# Mutating a minibinder against a ZSWIM3 N-terminal domain-containing protein

The target was the ZSWIM3 N-terminal domain-containing protein from Cotesia glomerata.

Target sequence: MVSSMSEYFFKKQIFNSYDELNTLVMRYEKYEKQKLFNRNRIPLREDDENSEENRNRLIYKTIRYECKFGKNYHGSEAEVRQTNYFKRNCPFFIQINKPLNAQVLRISTLNLAHNHPHVIRKKL

Starting binder sequence: SKQDEIDALYVRVDVQNALYNIMDAVEDNGPKEAKKKVKAMIDSIYNKVLRIIKKKPKKSQKKLMKVLDKQMKKLRKEAKKLLKEKKAAAQ

Folding the sequences together gives this model.
């Protein structure tokens, strides 16, 4: 694996810890000027992973990030007016799971497309 | 009970997460091998979740088994769809 392409996320990508994953998500949000929500954050239990060390390192068995403007976006009336260009149904998501037989977090499936402009700013 | 609701959530999550592993197996293999692996993966997740349910109080087990059975029916249906699509794409 020689590629050093600056791709943020790809299918089957491995993270050795939740902190590694979270750091990359935060960088994506900052650099790409996007906002993601954690929709389905399910913690590991002892029944899922017996090792306390692994539970503390991985933290979750499943995590789903979705765009702020995703399918279930339905903010207050004021928030809706502020986001009126592409209000709903952005297809972006990242689904991450701990595999049954491996002590890592892995991107199981994703869609990196947004249906709204992201930051191309005009300087005033 | 509240604990029963939490346990039911984890049953649903475990089965739903198995679907992603099944999708990978279908994508990464030819139709015959995918069918074998998918069958084994379905059996594995059922047995894992069953073992977890069997550790719960008896009155909770009946409720949790209903959740598991419903989720496994959905999983088998989705797995069958994926295998059918794989076979069609291989033509």
């Amino acid at each position: 694996m020689v590629s050093s392409m600056s791709e943020y996320f790809f299918k089957k990508q491995i993270f050795n810890s939740y902190d590694e994953l979270n750091t990359l998500v935060m960088r994506y949000e900052k650099y790409e000027k996007q906002k993601l929500f954690n929709r389905n954050r399910i913690p590991l239990r002892e029944d899922d992973e017996n090792s306390e060390e692994n539970r503390n390192r991985l933290i979750y068995k499943t995590i789903r990030y979705e765009c702020k403007f995703g399918k279930n976006y339905h903010g207050s009336e004021a928030e809706v007016r502020q986001t009126n260009y592409f209000k709903r149904n952005c297809p972006f998501f990242i689904q991450i799971n701990k595999p049954l037989n491996a002590q890592v977090l892995r991107i199981s499936t994703l869609n990196l497309a947004h249906n709204h402009p992201h930051v191309i700013r005009k300087k005033l | 009970s509240k604990q029963d609701e939490i346990d039911a959530l984890y049953v649903r999550v475990d089965v739903q997460n198995a679907l992603y592993n099944i999708m990978d197996a279908v994508e990464d293999n030819g139709p015959k091998e995918a069918k074998k692996k998918v069958k084994a993966m379905i059996d594995s997740i059922y047995n894992k979740v069953l073992r977890i349910i069997k550790k719960k109080p008896k009155k909770s087990q009946k409720k949790l088994m209903k959740v598991l059975d419903k989720q496994m029916k959905k999983l088998r249906k989705e797995a069958k769809k994926l295998l059918k699509e794989k076979k069609a794409a291989a033509q």

All structures were computer models of the binder with its target, and all binding outcomes were predicted from them rather than measured.

## Design 1: Asn17→Asp

Asn17, in the binder's first helix, lay against target Asn97 and hydrogen-bonded to it. Mutation to aspartate rendered the binder less potent in predicted binding. The variant could not be placed reliably on the target, so its contacts were unknown. Aspartate adds a charge and lacks the amide's hydrogen-bond donor, either of which may have spoiled the pairing. The starting sequence remained the working design.

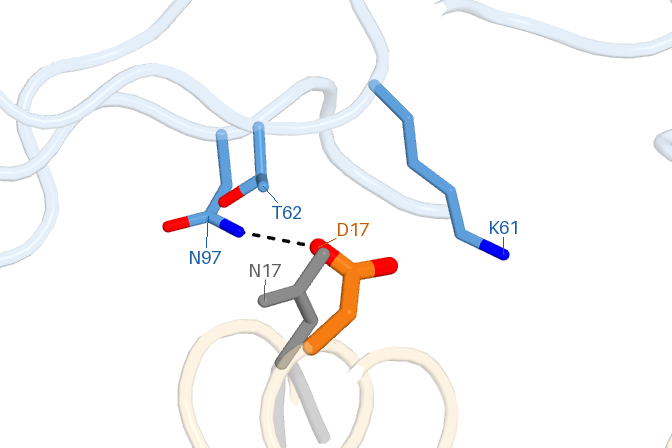
Asn17→Asp near target Lys61, Thr62 and Asn97, with the old side chain in gray, the new one in orange and target residues in blue. In every panel, a dashed line is a polar contact in that particular model; the text counts only contacts that most of the models share.

## Design 2: Asn21→Glu

One helical turn along, binder Asn21 formed a hydrogen bond with target Arg106. With glutamate in its place, affinity was predicted to increase greatly. Glu21 rested on target Pro99 and hydrogen-bonded to the backbone of Leu100. Binder Tyr20 also gained contact with target Asn97, and binder Asp24 with target Lys12. The longer side chain probably let a carboxylate reach a backbone NH and anchor the helix to this target loop. This variant became the working design.

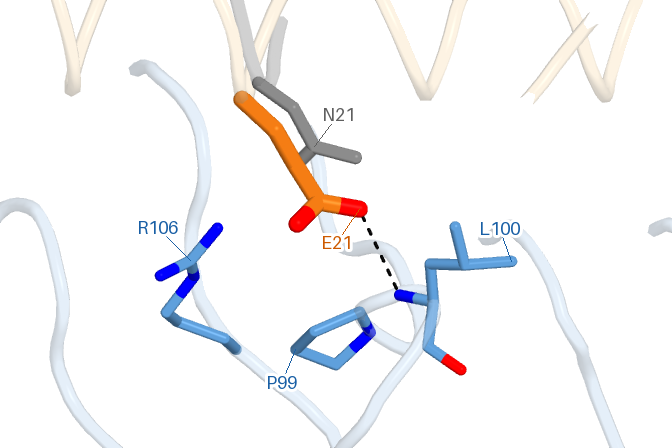
Asn21→Glu with target Pro99, Leu100 and Arg106.

## Design 3: Asp24→Glu + Asp28→Thr

In the first helix, binder Asp24 formed salt bridges with target Lys11 and Arg106 and touched Lys12, which paired with binder Asp28. With both mutations, the binder ranked far below the working design in predicted binding. No dependable binding arrangement emerged. Threonine removed a charge facing a basic patch, and glutamate may have been too long for the existing bridges, but their effects could not be separated. Neither was kept.

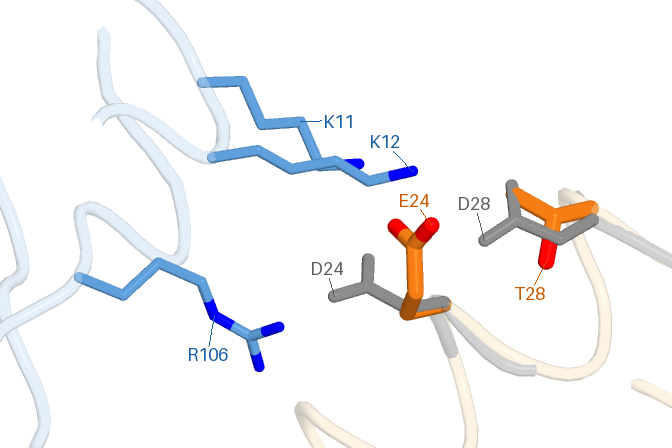
Asp24→Glu + Asp28→Thr overlaid on the earlier design's pose, with target Lys11, Lys12 and Arg106.

## Design 4: Asp7→Asn

Asp7, early in the binder's first helix, made a salt bridge with target Arg45. The modeled grip of the asparagine variant neither tightened nor loosened. Asn7 hydrogen-bonded to the same arginine, suggesting that a neutral polar partner was enough here. The working design kept Asp7.

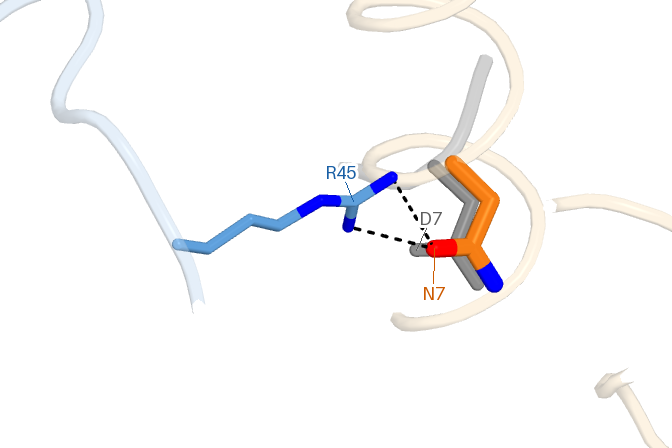
Asp7→Asn beside target Arg45.

## Design 5: Tyr20→Phe

Binder Tyr20, in the first helix, lay across the target strand residues Gln95, Asn97, Ser108 and Thr109. After mutation to phenylalanine, the complex was predicted to hold about as well as before. Phe20 touched the same residues, so the ring probably mattered more than the hydroxyl. Tyr20 was retained.

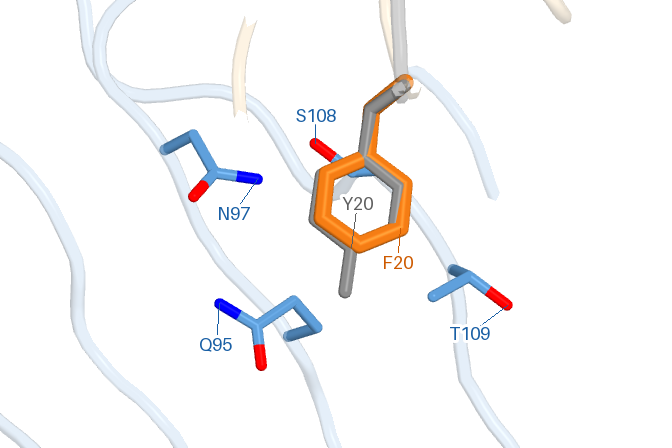
Tyr20→Phe with target Gln95, Asn97, Ser108 and Thr109.

## Design 6: Ser1→Asn

Ser1, at the binder's N-terminus, had no lasting contact with the target. Asparagine left the binder neither more nor less potent in the prediction. Asn1 found no steady partner either, as suited a position outside the interface. The mutation was not carried forward.

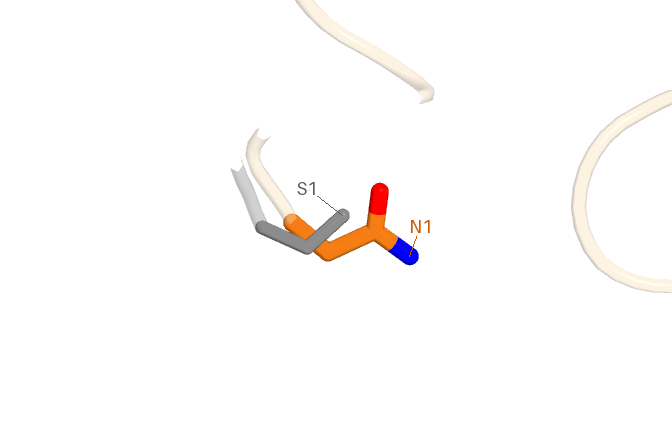
Ser1→Asn, with no target residue near enough to be drawn.

## Design 7: Tyr20→Arg

The ring of binder Tyr20 covered target Gln95, Asn97, Ser108 and Thr109. On its replacement by arginine, affinity was expected to decrease sharply. The model gave no trustworthy placement for this variant. A flexible, charged side chain probably could not reproduce the ring's flat packing, and nearby target Arg106 may have repelled it. Tyr20 stayed.

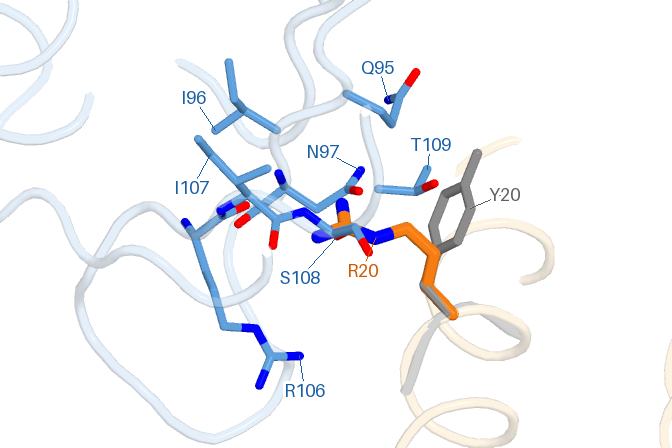
Tyr20→Arg overlaid on the earlier design's pose, with target Gln95, Asn97, Arg106, Ser108, Thr109 and their neighbors.

## Design 8: Ile52→Tyr

Ile52, in the binder's second helix, leaned on Asp47 in a target loop. With tyrosine there, the binder ranked far below the working design in computed binding. Tyr52 touched target Asp47 and Arg45 and hydrogen-bonded to the arginine, while Asp47 switched its salt bridge from binder Lys56 to Lys55. These contacts did not explain so large a drop, although the bulky ring may have strained the local fit. The mutation was dropped.

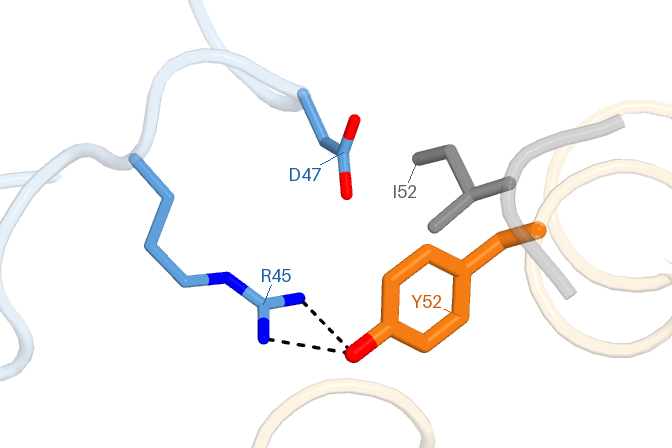
Ile52→Tyr with target Arg45 and Asp47.

## Design 9: Asp7→Lys + Glu21→Met

Binder Asp7 paired with target Arg45, while binder Glu21 touched target Pro99 and bonded to the Leu100 backbone. The predicted grip of the double variant loosened greatly. Lys7 had no stable target contact, and Met21 lay against target Pro99 and Arg106 without the backbone bond. Binder Tyr10 gained a hydrogen bond to target Arg45. Charge reversal beside that arginine, loss of the Glu21 anchor, or both could have been responsible. Both mutations were discarded.

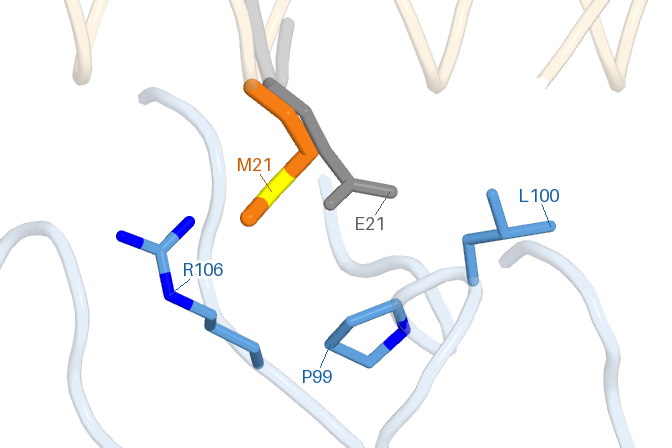
Glu21→Met with target Pro99, Leu100 and Arg106.

## Design 10: Val13→Ile

Val13, midway along the binder's first helix, nestled against target Ile42, Lys61 and Thr62. With isoleucine, the modeled complex stayed about as strong as before. Ile13 still met Ile42 and Lys61 but no longer Thr62. The site seemed to accept either branched hydrophobic residue without rewarding the extra carbon. Val13 was kept.

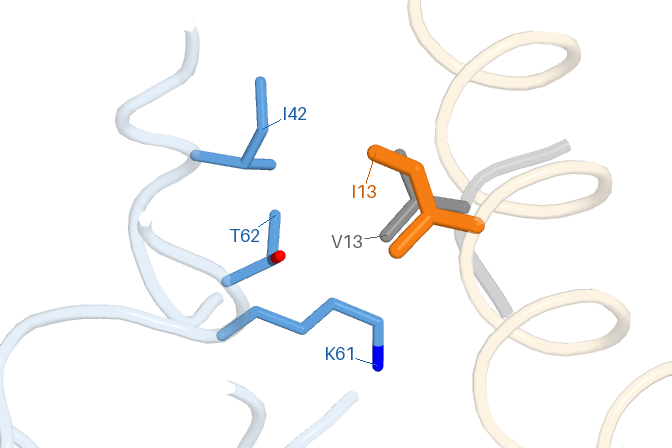
Val13→Ile with target Ile42, Lys61 and Thr62.

## Design 11: Tyr10→Asp

Binder Tyr10, in the first helix, contacted target Ile42, Arg45, Asp48 and Lys61 and hydrogen-bonded to the Pro43 backbone. Aspartate rendered the binder less potent in predicted binding. Asp10 formed salt bridges with target Arg45 and Lys61, and binder Asn17 gained hydrogen bonds, but binder Asp7 lost its bridge to Arg45. The new charge pairs apparently did not make up for the ring's broad packing and backbone bond. Tyr10 remained.

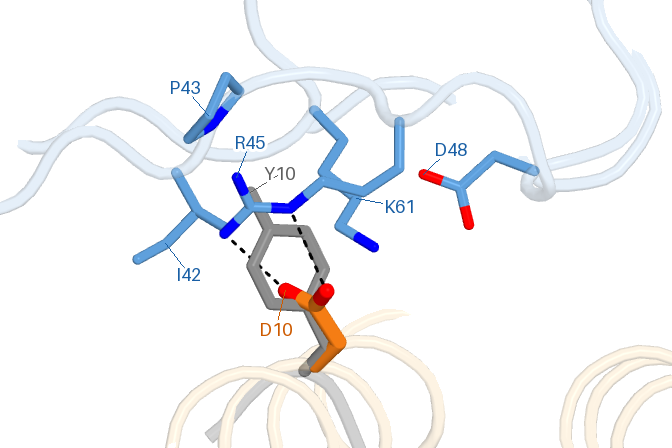
Tyr10→Asp with target Ile42, Pro43, Arg45, Asp48 and Lys61.

## Design 12: Ser44→Glu

Ser44, in the binder's second helix, only grazed target Leu100. With glutamate substituted, affinity was predicted to increase. Glu44 lay along target Leu100 and hydrogen-bonded to Asn101. Binder Arg51 also gained a salt bridge with target Glu49, although binder Asp7 came near the similarly charged target Asp47. Glutamate probably spanned a gap that serine could not, offering methylene groups to the leucine and a polar tip to the asparagine. The mutation joined Glu21 in the working design.

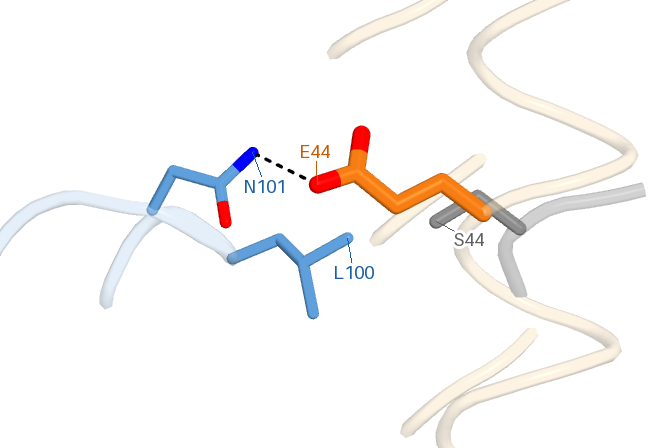
Ser44→Glu with target Leu100 and Asn101.

## Design 13: Tyr10→Trp + Asn17→Tyr

Binder Tyr10 now sat among target Ile42, Pro43, Arg45 and Lys61, still bonded to the Pro43 backbone. Binder Asn17 hydrogen-bonded to target Thr62, Asn97 and the Lys61 backbone. With both mutations, the binder was predicted to rank far below the working design. Its position on the target became uncertain. Two larger side chains on one helical face may have crowded the interface and broken hydrogen bonds, though neither was tested alone. The pair was set aside.

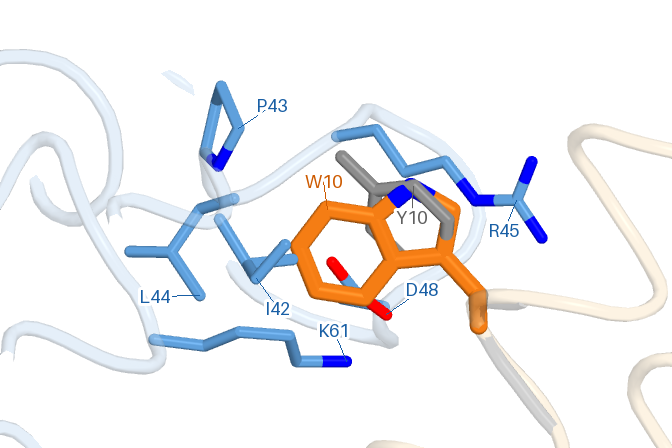
Tyr10→Trp overlaid on the earlier design's pose, with target Ile42, Pro43, Leu44, Arg45, Asp48 and Lys61.

## Design 14: Lys48→Tyr + Ile52→Gln

In the second helix, binder Lys48 touched target Leu100, and binder Ile52 touched target Asp47. The computed grip of the double variant tightened. Tyr48 contacted target Asp48, Glu49 and Leu100 and hydrogen-bonded to the Asp48 backbone, while Gln52 rested against target Glu49 and hydrogen-bonded to it. Together they probably fastened the helix more closely to the acidic loop, though their separate shares were unknown. Both entered the working design.

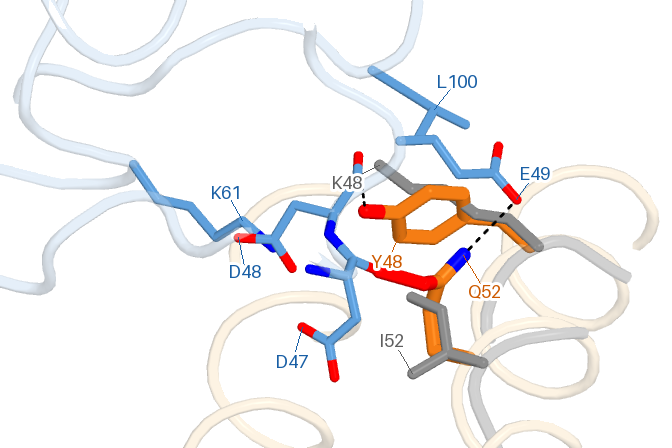
Lys48→Tyr + Ile52→Gln with target Asp47, Asp48, Glu49, Lys61 and Leu100.

## Design 15: Gln52→Lys

Binder Gln52 met target Glu49 through packing and a hydrogen bond. Following mutation to lysine, the complex was expected to remain about as stable as before. Lys52 touched target Asp47 and formed a salt bridge with Asp48, but approached the positive Lys61. Binder Tyr48 lost its packing on the acidic loop, and binder Arg51 its bridge to target Glu49. Gains and losses apparently canceled, and Gln52 stayed.

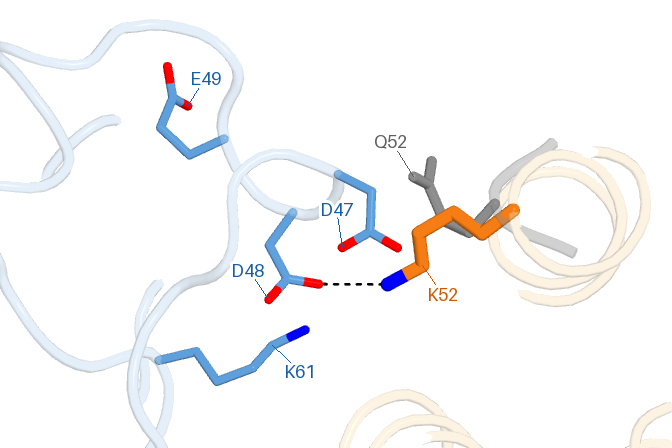
Gln52→Lys with target Asp47, Asp48, Glu49 and Lys61.

## Design 16: Tyr20→His

Binder Tyr20 still spanned target Gln95, Asn97, Ser108 and Thr109. Histidine rendered the binder less potent in modeled binding. His20 reached only Ser108, and binder Asn17 lost its hydrogen bond to target Asn97. The smaller, more polar ring probably covered this surface less well than tyrosine or phenylalanine. The mutation was not adopted.

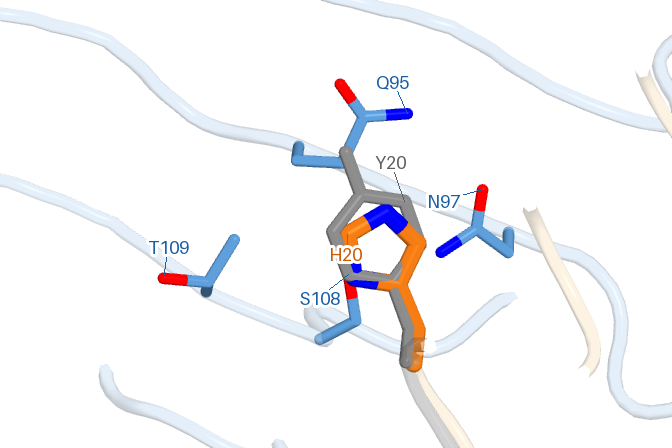
Tyr20→His with target Gln95, Asn97, Ser108 and Thr109.

## Design 17: Lys56→His

Lys56, in the loop after the binder's second helix, formed a salt bridge with target Asp47 while lying near the positive Arg45. With histidine there, affinity was predicted to stay put. His56 only brushed those residues, and binder Lys55 gained a hydrogen bond to the target Asp47 backbone. That bond and reduced repulsion may have offset the lost bridge. Lys56 was retained.

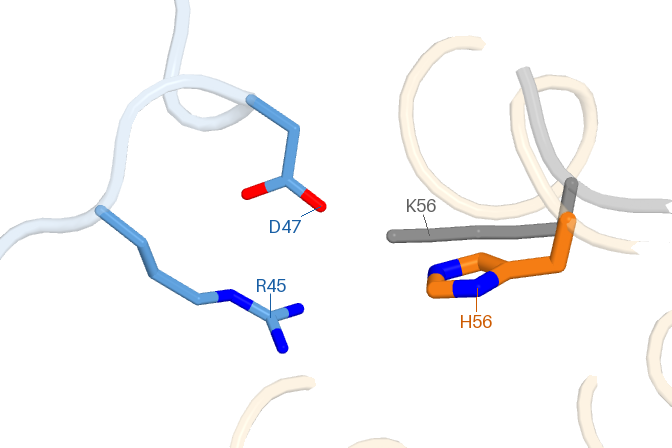
Lys56→His with target Arg45 and Asp47.

## Design 18: Asp24→Leu + Tyr48→Phe

Binder Asp24 bridged target Lys11 and Arg106 and touched Lys12. Binder Tyr48 bonded to the target Asp48 backbone and lay against Asp48, Glu49 and Leu100. With both mutations, the binder ranked far below the working design in predicted binding.

The binder shifted on the target. Leu24 touched target Lys11 and Lys12 without salt bridges, and Phe48 scarcely reached target Asp47 and Asp48. Binder Glu21 lost its backbone bond, Arg51 its salt bridge, and Tyr20 its contact with target Asn97. Removing polar anchors from both helices probably unseated the binder, but neither mutation could be blamed alone. Neither was kept.

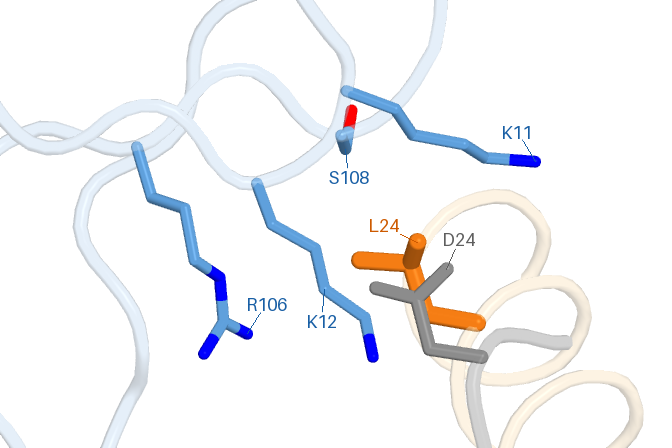
Asp24→Leu with target Lys11, Lys12, Arg106 and Ser108.

## Final design: Asn21→Glu + Ser44→Glu + Lys48→Tyr + Ile52→Gln

Design 14 was the best overall. It was predicted to bind far better than the starting sequence, and its interface was modeled with confidence.

Final binder sequence: SKQDEIDALYVRVDVQNALYEIMDAVEDNGPKEAKKKVKAMIDEIYNYVLRQIKKKPKKSQKKLMKVLDKQMKKLRKEAKKLLKEKKAAAQ

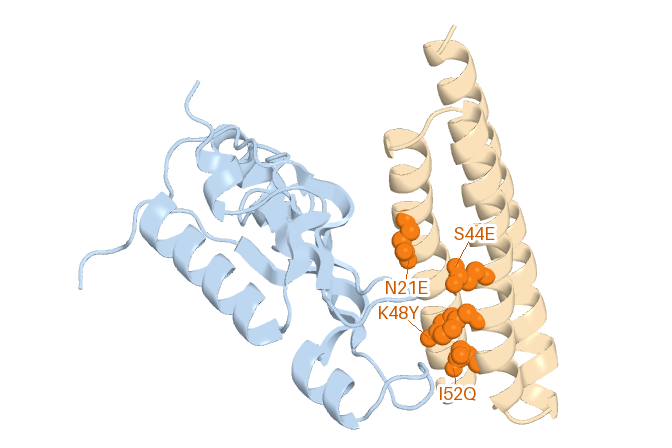
The whole final complex, with the target in pale blue, the binder in pale orange and side chains that differ from the start as orange spheres.

## What the predictions favored for this target

The binder's first helix carried most of the interface. The predictions favored tyrosine at position 10, for packing and a backbone hydrogen bond, and valine or isoleucine at 13. They preferred neutral asparagine at 17 and a six-membered aromatic ring at 20. Glutamate at 21, reaching the target Leu100 backbone, gave the largest predicted gain. Binder Asp24, Glu27 and Asp28 complemented target Lys11, Lys12 and Arg106, although the aspartates were mutated only in double variants and Glu27 was never tested.

On the second helix, the predictions favored side chains that both packed and hydrogen-bonded against target loops: glutamate at 44, and tyrosine at 48 together with glutamine or lysine at 52. Binder positions 1, 7 and 56 tolerated the single polar replacements tried.

The single changes to avoid were aspartate at 10 or 17, arginine or histidine at 20, and tyrosine at 52. Double mutations that enlarged 10 and 17, or removed acidic groups from 21, 24 or 28, also fared poorly. An added salt bridge or hydrogen bond did not ensure better predicted binding, but every improvement combined a new hydrogen bond with packing against a target loop.